# Fitting an antibody to a JAB domain

This site on a JAB domain-containing protein from Paenibacillus mixes aromatic rings, charged side chains and exposed loop backbone. An antibody must cover the greasy parts without stranding polar groups that would otherwise bond to water. All structures and outcomes here are computed predictions, not laboratory measurements.

Target: MSLSLSYPNNEARTSITKAAYSMLLDYCGSILPNEACGVLAREKERHSIDIILPIRNIHPHPSDSFYFDPEEWTAACFSMEKNRQQLVGFFHSHPNTAAIPSNRDGEGFHFHSGFQYWIISLTDPSAPVVQPYRHQDGVFMPAQLVFA

Starting antibody Fv: VH: DVQLQESGPSLVKPSQTLSLTCSVTGDTKNIFYWSWIRKFPGNRLEYMGYVPDFAPPIYNPSLKSRISITRDTSKNQYYLDLNSVTTEDTATYYCANALGEYWGQGTLVTVSA VL: DIVLTQSPATLSVTPGNSVSLSCRASQSVGEYLHWYQQKSHESPRLLIKYADDLQSGIPSRFRGRGRGTRFRLSINSVETEDFGMYFCQQVYKSPFTFGGGTKLEIK

Predicted structure:
Amino acid sequence: MSLSLSYPNNEARTSITKAAYSMLLDYCGSILPNEACGVLAREKERHSIDIILPIRNIHPHPSDSFYFDPEEWTAACFSMEKNRQQLVGFFHSHPNTAAIPSNRDGEGFHFHSGFQYWIISLTDPSAPVVQPYRHQDGVFMPAQLVFA
Amino acid sequence: DVQLQESGPSLVKPSQTLSLTCSVTGDTKNIFYWSWIRKFPGNRLEYMGYVPDFAPPIYNPSLKSRISITRDTSKNQYYLDLNSVTTEDTATYYCANALGEYWGQGTLVTVSA
Amino acid sequence: DIVLTQSPATLSVTPGNSVSLSCRASQSVGEYLHWYQQKSHESPRLLIKYADDLQSGIPSRFRGRGRGTRFRLSINSVETEDFGMYFCQQVYKSPFTFGGGTKLEIK
Repeated sequence: MSLSLSYPNNEARTSITKAAYSMLLDYCGSILPNEACGVLAREKERHSIDIILPIRNIHPHPSDSFYFDPEEWTAACFSMEKNRQQLVGFFHSHPNTAAIPSNRDGEGFHFHSGFQYWIISLTDPSAPVVQPYRHQDGVFMPAQLVFA
Repeated sequence: DVQLQESGPSLVKPSQTLSLTCSVTGDTKNIFYWSWIRKFPGNRLEYMGYVPDFAPPIYNPSLKSRISITRDTSKNQYYLDLNSVTTEDTATYYCANALGEYWGQGTLVTVSA
Repeated sequence: DIVLTQSPATLSVTPGNSVSLSCRASQSVGEYLHWYQQKSHESPRLLIKYADDLQSGIPSRFRGRGRGTRFRLSINSVETEDFGMYFCQQVYKSPFTFGGGTKLEIK
């Protein structure tokens, strides 16, 4: 299934530190052959994603789907609130497919506009492909990744 | 400026299912958890359970065989079903977000023959 | 379940005096403890998050302290609007249980 990737107009930018980016890729690789998932956050006074919060994937078919562990998700949310960290978005990995959203990726997100959705393709684990998206009206719109 | 409001029956017979709706309005962008809490006569509060976004619900073990919490994102509503009620389930029922910042006004449900 | 024990059950105070309410957890909850006020015919109102984080709009006469298993809510110079029920809640481990409450009443 293809979701409409809107026309290439990458006005939206998203920034991540090199340390957080490395941690993200290391974590996603360590979960193969299953999908990794979790949260992207930043310190309140910062502009770049600098915090990766992994959340255990409890989906019954974890090689091609993900579902957050509710206790780890709850702990992540309370930790961000207590530590004054801002939620920027969510990530998950595709072990065997391109960094393109599935239909299921869009179904839960209408409720929470303004967050980013990052997909990490590990079809070649030595050369991961990382694509940030934002979600608008059932459409995932690519964003430009910038390193800080 | 988030508002929650409970709706549903005020009287339920024993052995029936108690079904309540929480209607949510306002900016819910940063709210990921929707809880049900009840207050018994005598001012005892019980956390019944919650449903996080992107994850399955978590229930108080004391209720796990009887409780279901679900949501309909298209309507900005979430629901409580409590099966096989007894008079001991008579309480004021609240919906709230998990951080406790927003509470509904509460709805008294009496279980009586 | 983590049990929260609040004491005293009832606390009588003359307005202008100060009070301290206790909440004790059956196991450590770190700093993951909230305090609520509930007046008659109202929903609970969040006063303090995470043991000591006073919420916006709550008067500064309210203060929270504690960690681990022992927590206190202090009210300096109690005002007539402060009378009502006070509950603690742990948010460390589901189910996020409440204490039995302390009734603050006029002496």

Numbering is sequential along each chain. Each mutant is made from the incumbent, the best design so far, and its mutations carry forward only if it takes that place.

## 1. Heavy-chain F54->G/L99->K

F54 lies among target aromatics, including F68, W73 and F109, while L99 touches target F78 and E81. What's the binding outcome?

A predicted improvement, making this the incumbent. G54 keeps a backbone hydrogen bond to target F68 and adds one to G108, while K99 rests against E81. Glycine may let the backbones approach, and lysine may suit the acidic neighbor, but neither is tested alone.

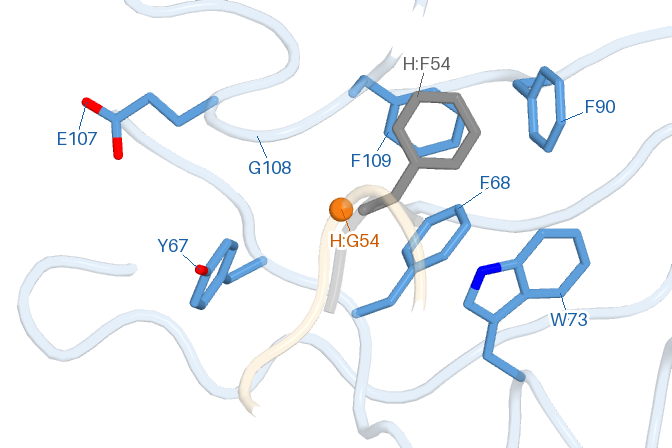
Heavy-chain F54->G near target F68 and G108, with the old side chain gray, the new residue orange and the target blue. Each close-up shows one of several predicted models, with close polar atoms joined by dashes; some don't hold up in repeat predictions, and the text doesn't count them.

## 2. Heavy-chain G54->D/I58->K/K99->D

G54 bonds to the target backbone, I58 touches target P70 and E71, and K99 meets target E81. Does this help, hurt or do neither?

It hurts badly in the prediction, leaving no reliable pose. Aspartates may be unwelcome beside backbone carbonyls and a glutamate.

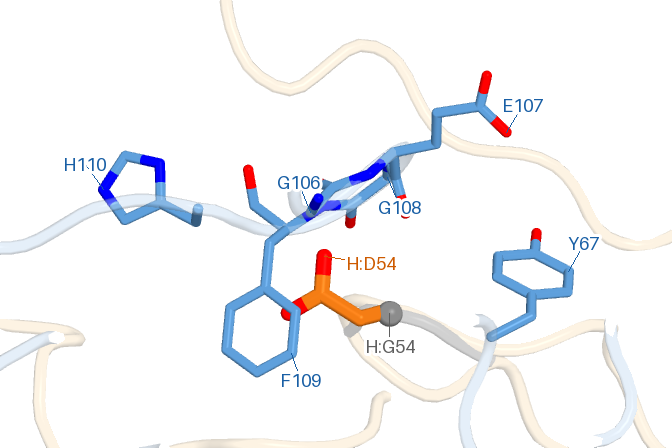
Heavy-chain G54->D, overlaid on the incumbent's pose near target G108 and F109.

## 3. Heavy-chain N30->D/P52->A, light-chain Y50->Q

N30 grazes target F115, P52 touches target P70, and Y50 engages target E81 and K82. What's the likely effect on binding?

It is expected to fall sharply. No dependable pose emerges to explain why, though losing proline's stiffness or tyrosine's broad face could matter.

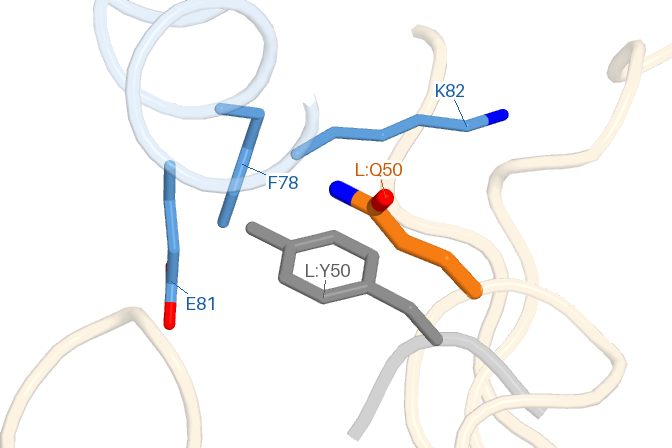
Light-chain Y50->Q beside target F78, E81 and K82.

## 4. Heavy-chain N30->R/I58->V

N30 scarcely reaches target F115, and I58 spans target P70 and E71. Better binder, worse binder or equivalent?

Equivalent, as modelled, so the incumbent stays. R30 lies against target F115 and bonds to the L87 backbone, while V58 loses target E71. The gains and losses may cancel.

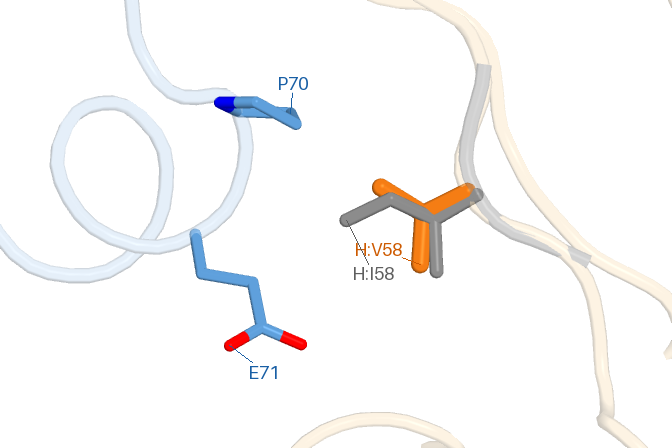
Heavy-chain I58->V beside target P70 and E71.

## 5. Heavy-chain G54->L, light-chain Y50->R/F96->L

G54 bonds to target F68 and G108, Y50 meets target E81 and K82, and F96 covers target T74 and F78. What happens to binding?

A large predicted reduction, with no trustworthy pose. Leucine may crowd the target loops at position 54, and arginine may repel target K82.

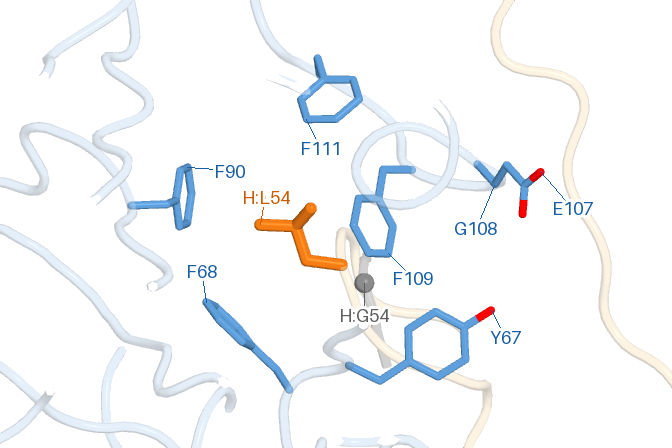
Heavy-chain G54->L near target F68, G108 and F109.

## 6. Heavy-chain D27->Y/G54->L, light-chain K49->Y

D27 has no steady contact, G54 links target F68 and G108, and K49 forms a salt bridge with target E81. Helpful, harmful or neutral?

Harmful, by prediction. L54 gains hydrophobic contacts but loses the bond to target G108, and neither tyrosine engages steadily. The added packing apparently cannot repay the lost polar interactions.

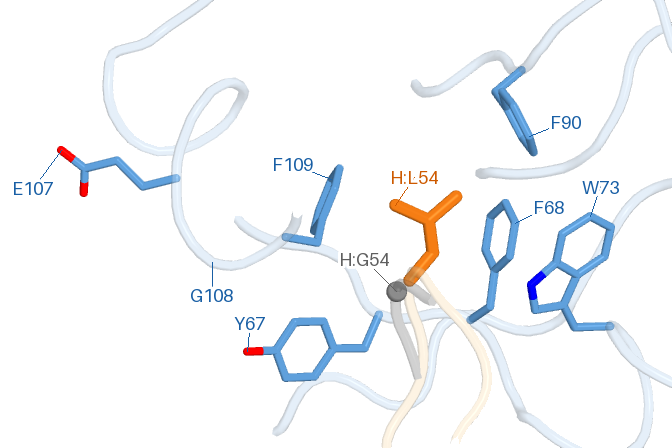
Heavy-chain G54->L among target F68, F90 and F109.

## 7. Heavy-chain Y33->N, light-chain K49->Y/F96->M

Y33 touches target T74 and C77, K49 pairs with target E81, and F96 meets target T74 and F78. What's this likely to do to binding?

Likely diminish it. N33 hydrogen-bonds to target T74 but leaves C77, while M96 retains only target F78. The E81 salt bridge disappears, and a new one between light-chain D52 and target K82 seems insufficient compensation.

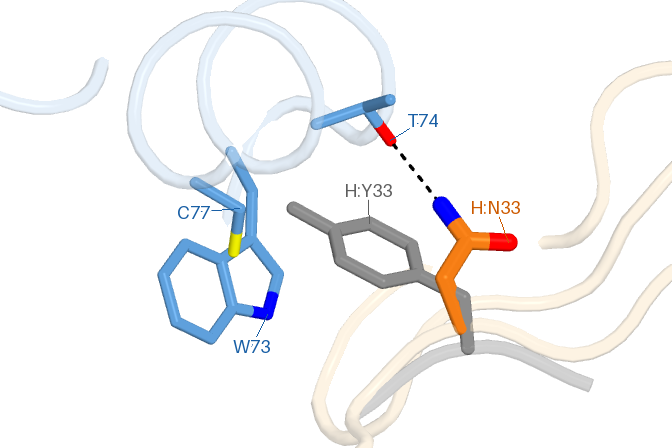
Heavy-chain Y33->N beside target T74 and C77.

## 8. Heavy-chain D53->T/G54->W, light-chain K49->N

The backbones of D53 and G54 bond to target W73, F68 and G108, and K49 pairs with target E81. Is the mutant better, worse or equivalent?

A worse predicted binder. T53 keeps its bond, but W54 trades both of glycine's for aromatic packing and a bond to target H110. That exchange or the lost salt bridge could be responsible.

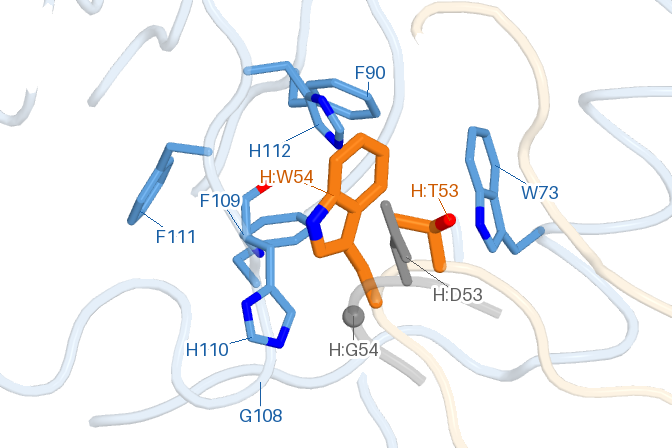
Heavy-chain D53->T/G54->W near target W73, F109 and H110.

## 9. Heavy-chain Y33->F/D53->P, light-chain Y50->F

Y33 rests on target T74 and C77, D53 bonds to target W73, and Y50 bonds to target E81. What's the binding outcome?

A computed reduction. F33, P53 and F50 add contacts with target W73, F111 and F78, respectively. However, F50 lacks the hydroxyl to bond to E81, and heavy-chain F32 leaves target F90, losses that may outweigh the gains.

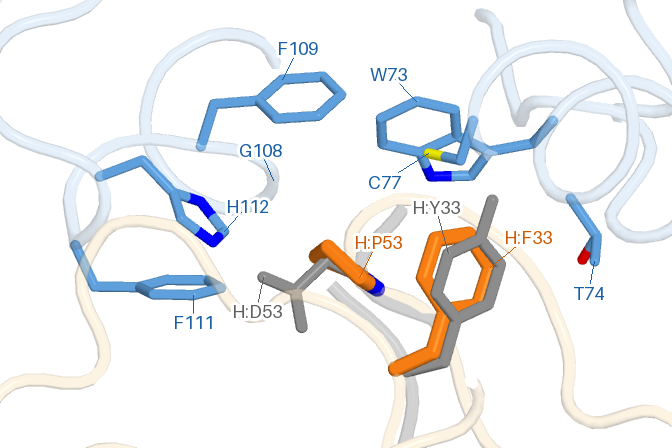
Heavy-chain Y33->F/D53->P near target W73, T74 and F111.

## 10. Heavy-chain D53->A, light-chain Y50->F

D53 bonds to target W73 through its backbone, and Y50 to target E81 through its side chain. Does the pair help, hurt or do neither?

It is predicted to hurt. A53 reaches target F111 and F50 reaches target F78, but the E81 hydrogen bond goes, as does heavy-chain G54's bond to target G108. Either mutation could be costly.

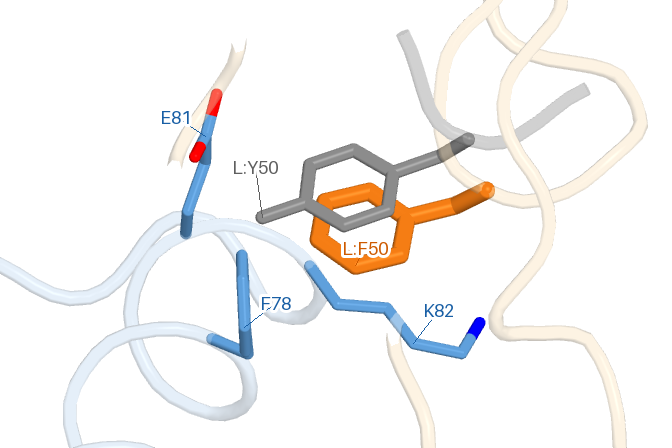
Light-chain Y50->F beside target F78, E81 and K82.

## 11. Heavy-chain K29->S/A98->V, light-chain F96->L

K29 lies along target H112, G114 and F115, A98 grazes target F78, and F96 touches target T74 and F78. What's this likely to do to binding?

Likely enhance it, and the mutant becomes the incumbent. V98 and L96 both press against target F78. The S29 backbone bonds to target H112, which also regains contact with heavy-chain F32 and D53. A closer fit at either patch could explain the gain.

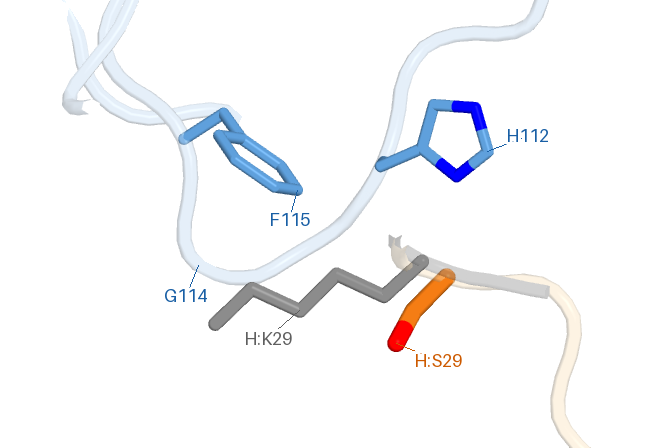
Heavy-chain K29->S near target H112, G114 and F115.

## 12. Heavy-chain N30->R/Y33->I/I58->V

N30 brushes target H112 and F115, Y33 covers target W73, T74 and C77 with bonds to the helix backbone, and I58 meets target P70 and E71. Better, worse or equivalent?

A better predicted binder, and the new incumbent. R30 touches target F115, I33 keeps target T74 and C77, and V58 keeps target P70. Heavy-chain P52 now reaches target W73, and heavy-chain R71 bonds to target G108. The other two mutations were neutral together on an earlier incumbent, so compact, hydrophobic I33 is the likeliest contributor.

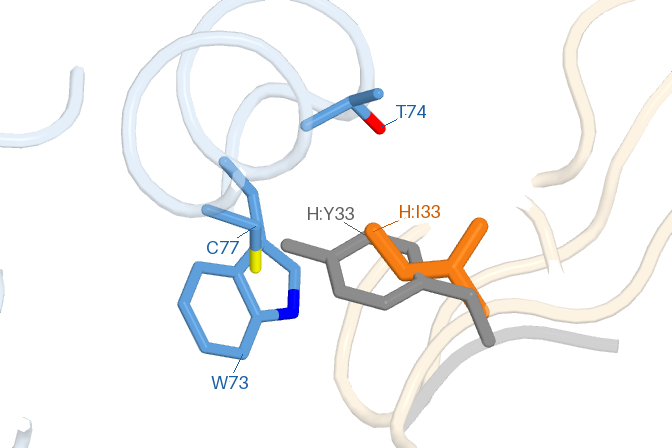
Heavy-chain Y33->I beside target W73, T74 and C77.

## 13. Heavy-chain A55->N/K99->V, light-chain S94->N

A55 nestles against target F68 and P70, K99 touches target E81, and S94 touches target E71. What happens to binding?

A large modelled reduction. N55 bonds to target F68, V99 shifts to target F78, and N94 bonds to target E71. Yet heavy-chain D53 and G54 lose their backbone bonds to the target, suggesting that their loop is displaced.

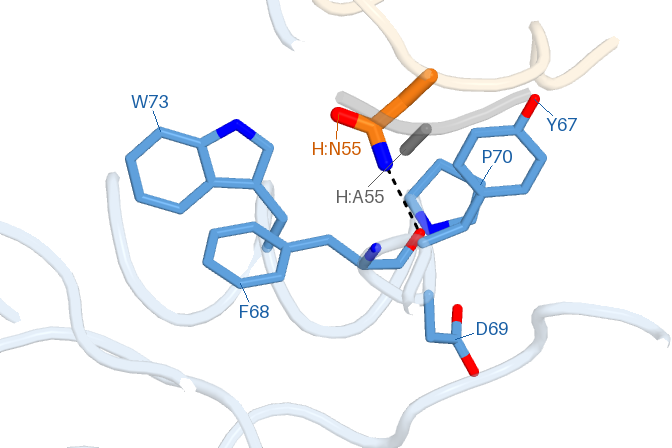
Heavy-chain A55->N near target F68 and P70.

## 14. Heavy-chain F32->L, light-chain G30->R/V91->L

F32 sits among target W73, L87, F90, H112 and F115, G30 has no steady partner, and V91 meets target F78. Helpful, harmful or neutral?

Neutral in the prediction, so the incumbent stays. L32 keeps only target W73 and F115, L91 still meets target F78, and R30 remains unengaged. New hydrogen bonds elsewhere, to target H110 and E71, may offset the thinner packing.

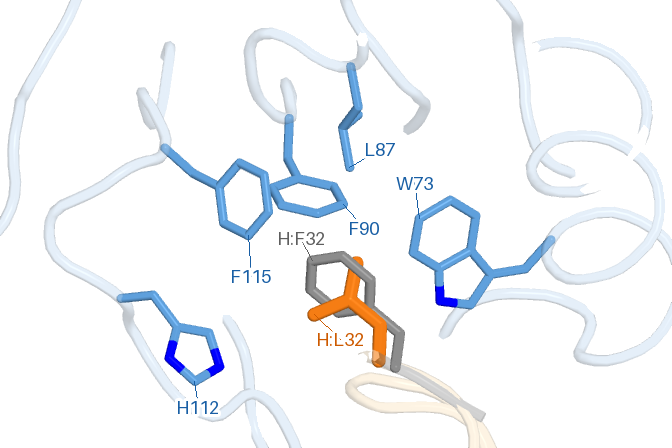
Heavy-chain F32->L among target W73, F90 and F115.

## 15. Heavy-chain R30->N/F32->Y/P56->W

R30 touches target F115, F32 occupies the hydrophobic cluster around target W73, and P56 meets target I58, Y67 and P70. What's the likely effect on binding?

It is expected to drop steeply. N30 disengages, Y32 loses target F90, and W56 exchanges target P70 for P60. A hydroxyl may suit the cluster poorly, or tryptophan may reshape its loop.

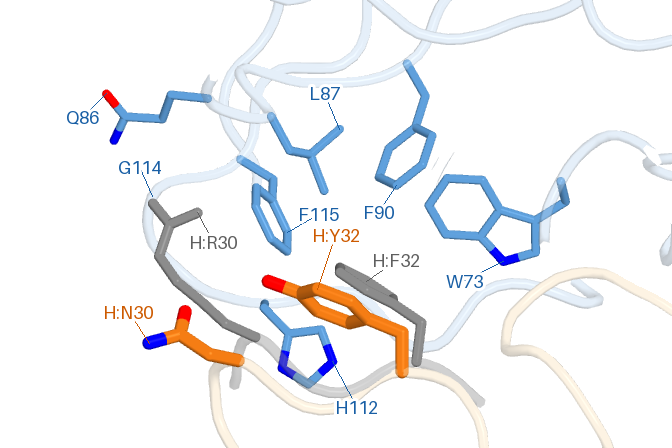
Heavy-chain R30->N/F32->Y near target L87, F90 and F115.

## 16. Heavy-chain D53->S/G54->L, light-chain Y50->S

D53 bonds to target W73 and H112, G54 bonds to target F68 and G108, and Y50 covers target F78, E81 and K82. Better binder, worse binder or equivalent?

Worse, as computed. S53 preserves its bonds, but L54 loses target G108 and S50 retains only target K82. Both losses plausibly contribute.

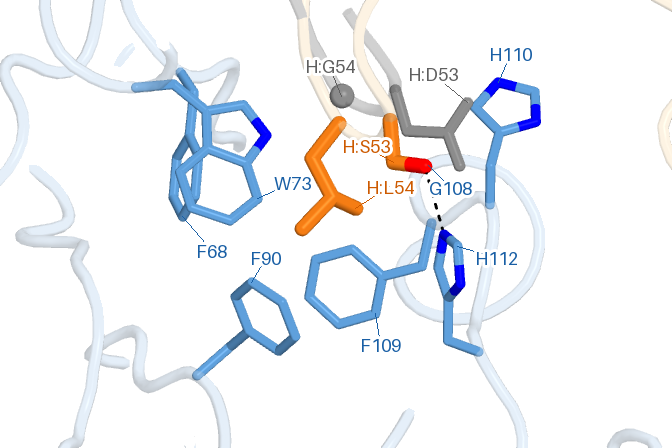
Heavy-chain D53->S/G54->L near target F68, G108 and H112.

## What this target wants

Mutant 12 is the overall best, with a confidently modelled interface and far better predicted binding than the start. It carries heavy-chain K29->S/N30->R/Y33->I/F54->G/I58->V/A98->V/L99->K and light-chain F96->L.

Final antibody: VH: DVQLQESGPSLVKPSQTLSLTCSVTGDTSRIFIWSWIRKFPGNRLEYMGYVPDGAPPVYNPSLKSRISITRDTSKNQYYLDLNSVTTEDTATYYCANVKGEYWGQGTLVTVSA VL: DIVLTQSPATLSVTPGNSVSLSCRASQSVGEYLHWYQQKSHESPRLLIKYADDLQSGIPSRFRGRGRGTRFRLSINSVETEDFGMYFCQQVYKSPLTFGGGTKLEIK

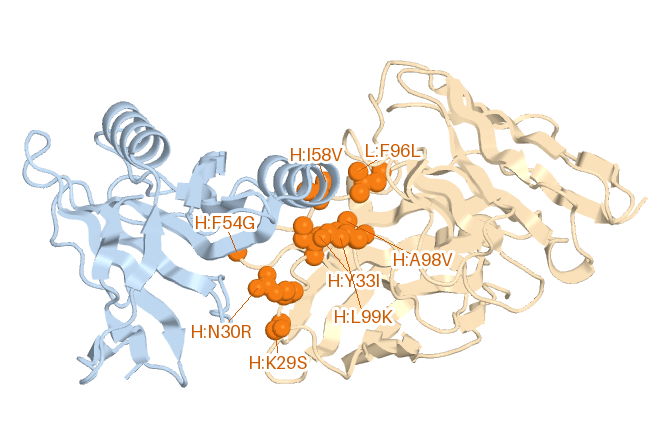
The final complex, with the target pale blue, the antibody pale orange and mutated side chains as orange spheres.

The predictions favor backbone hydrogen bonds to target F68, G108 and H112, made by glycine at heavy-chain 54 and serine at 29. Hydrophobic side chains supply the packing: heavy-chain F32 near target W73, heavy-chain I33 on target T74 and C77, heavy-chain A55 and P56 at target P70, and heavy-chain V98 with light-chain L96 around target F78. Target E81 appears to want the charge of light-chain K49 and the hydroxyl of light-chain Y50.

The predictions disfavor bulk or charge at heavy-chain 54, larger residues at 55 and 56, and removing E81's polar partners. Because the mutations come in groups, each preference remains an inference.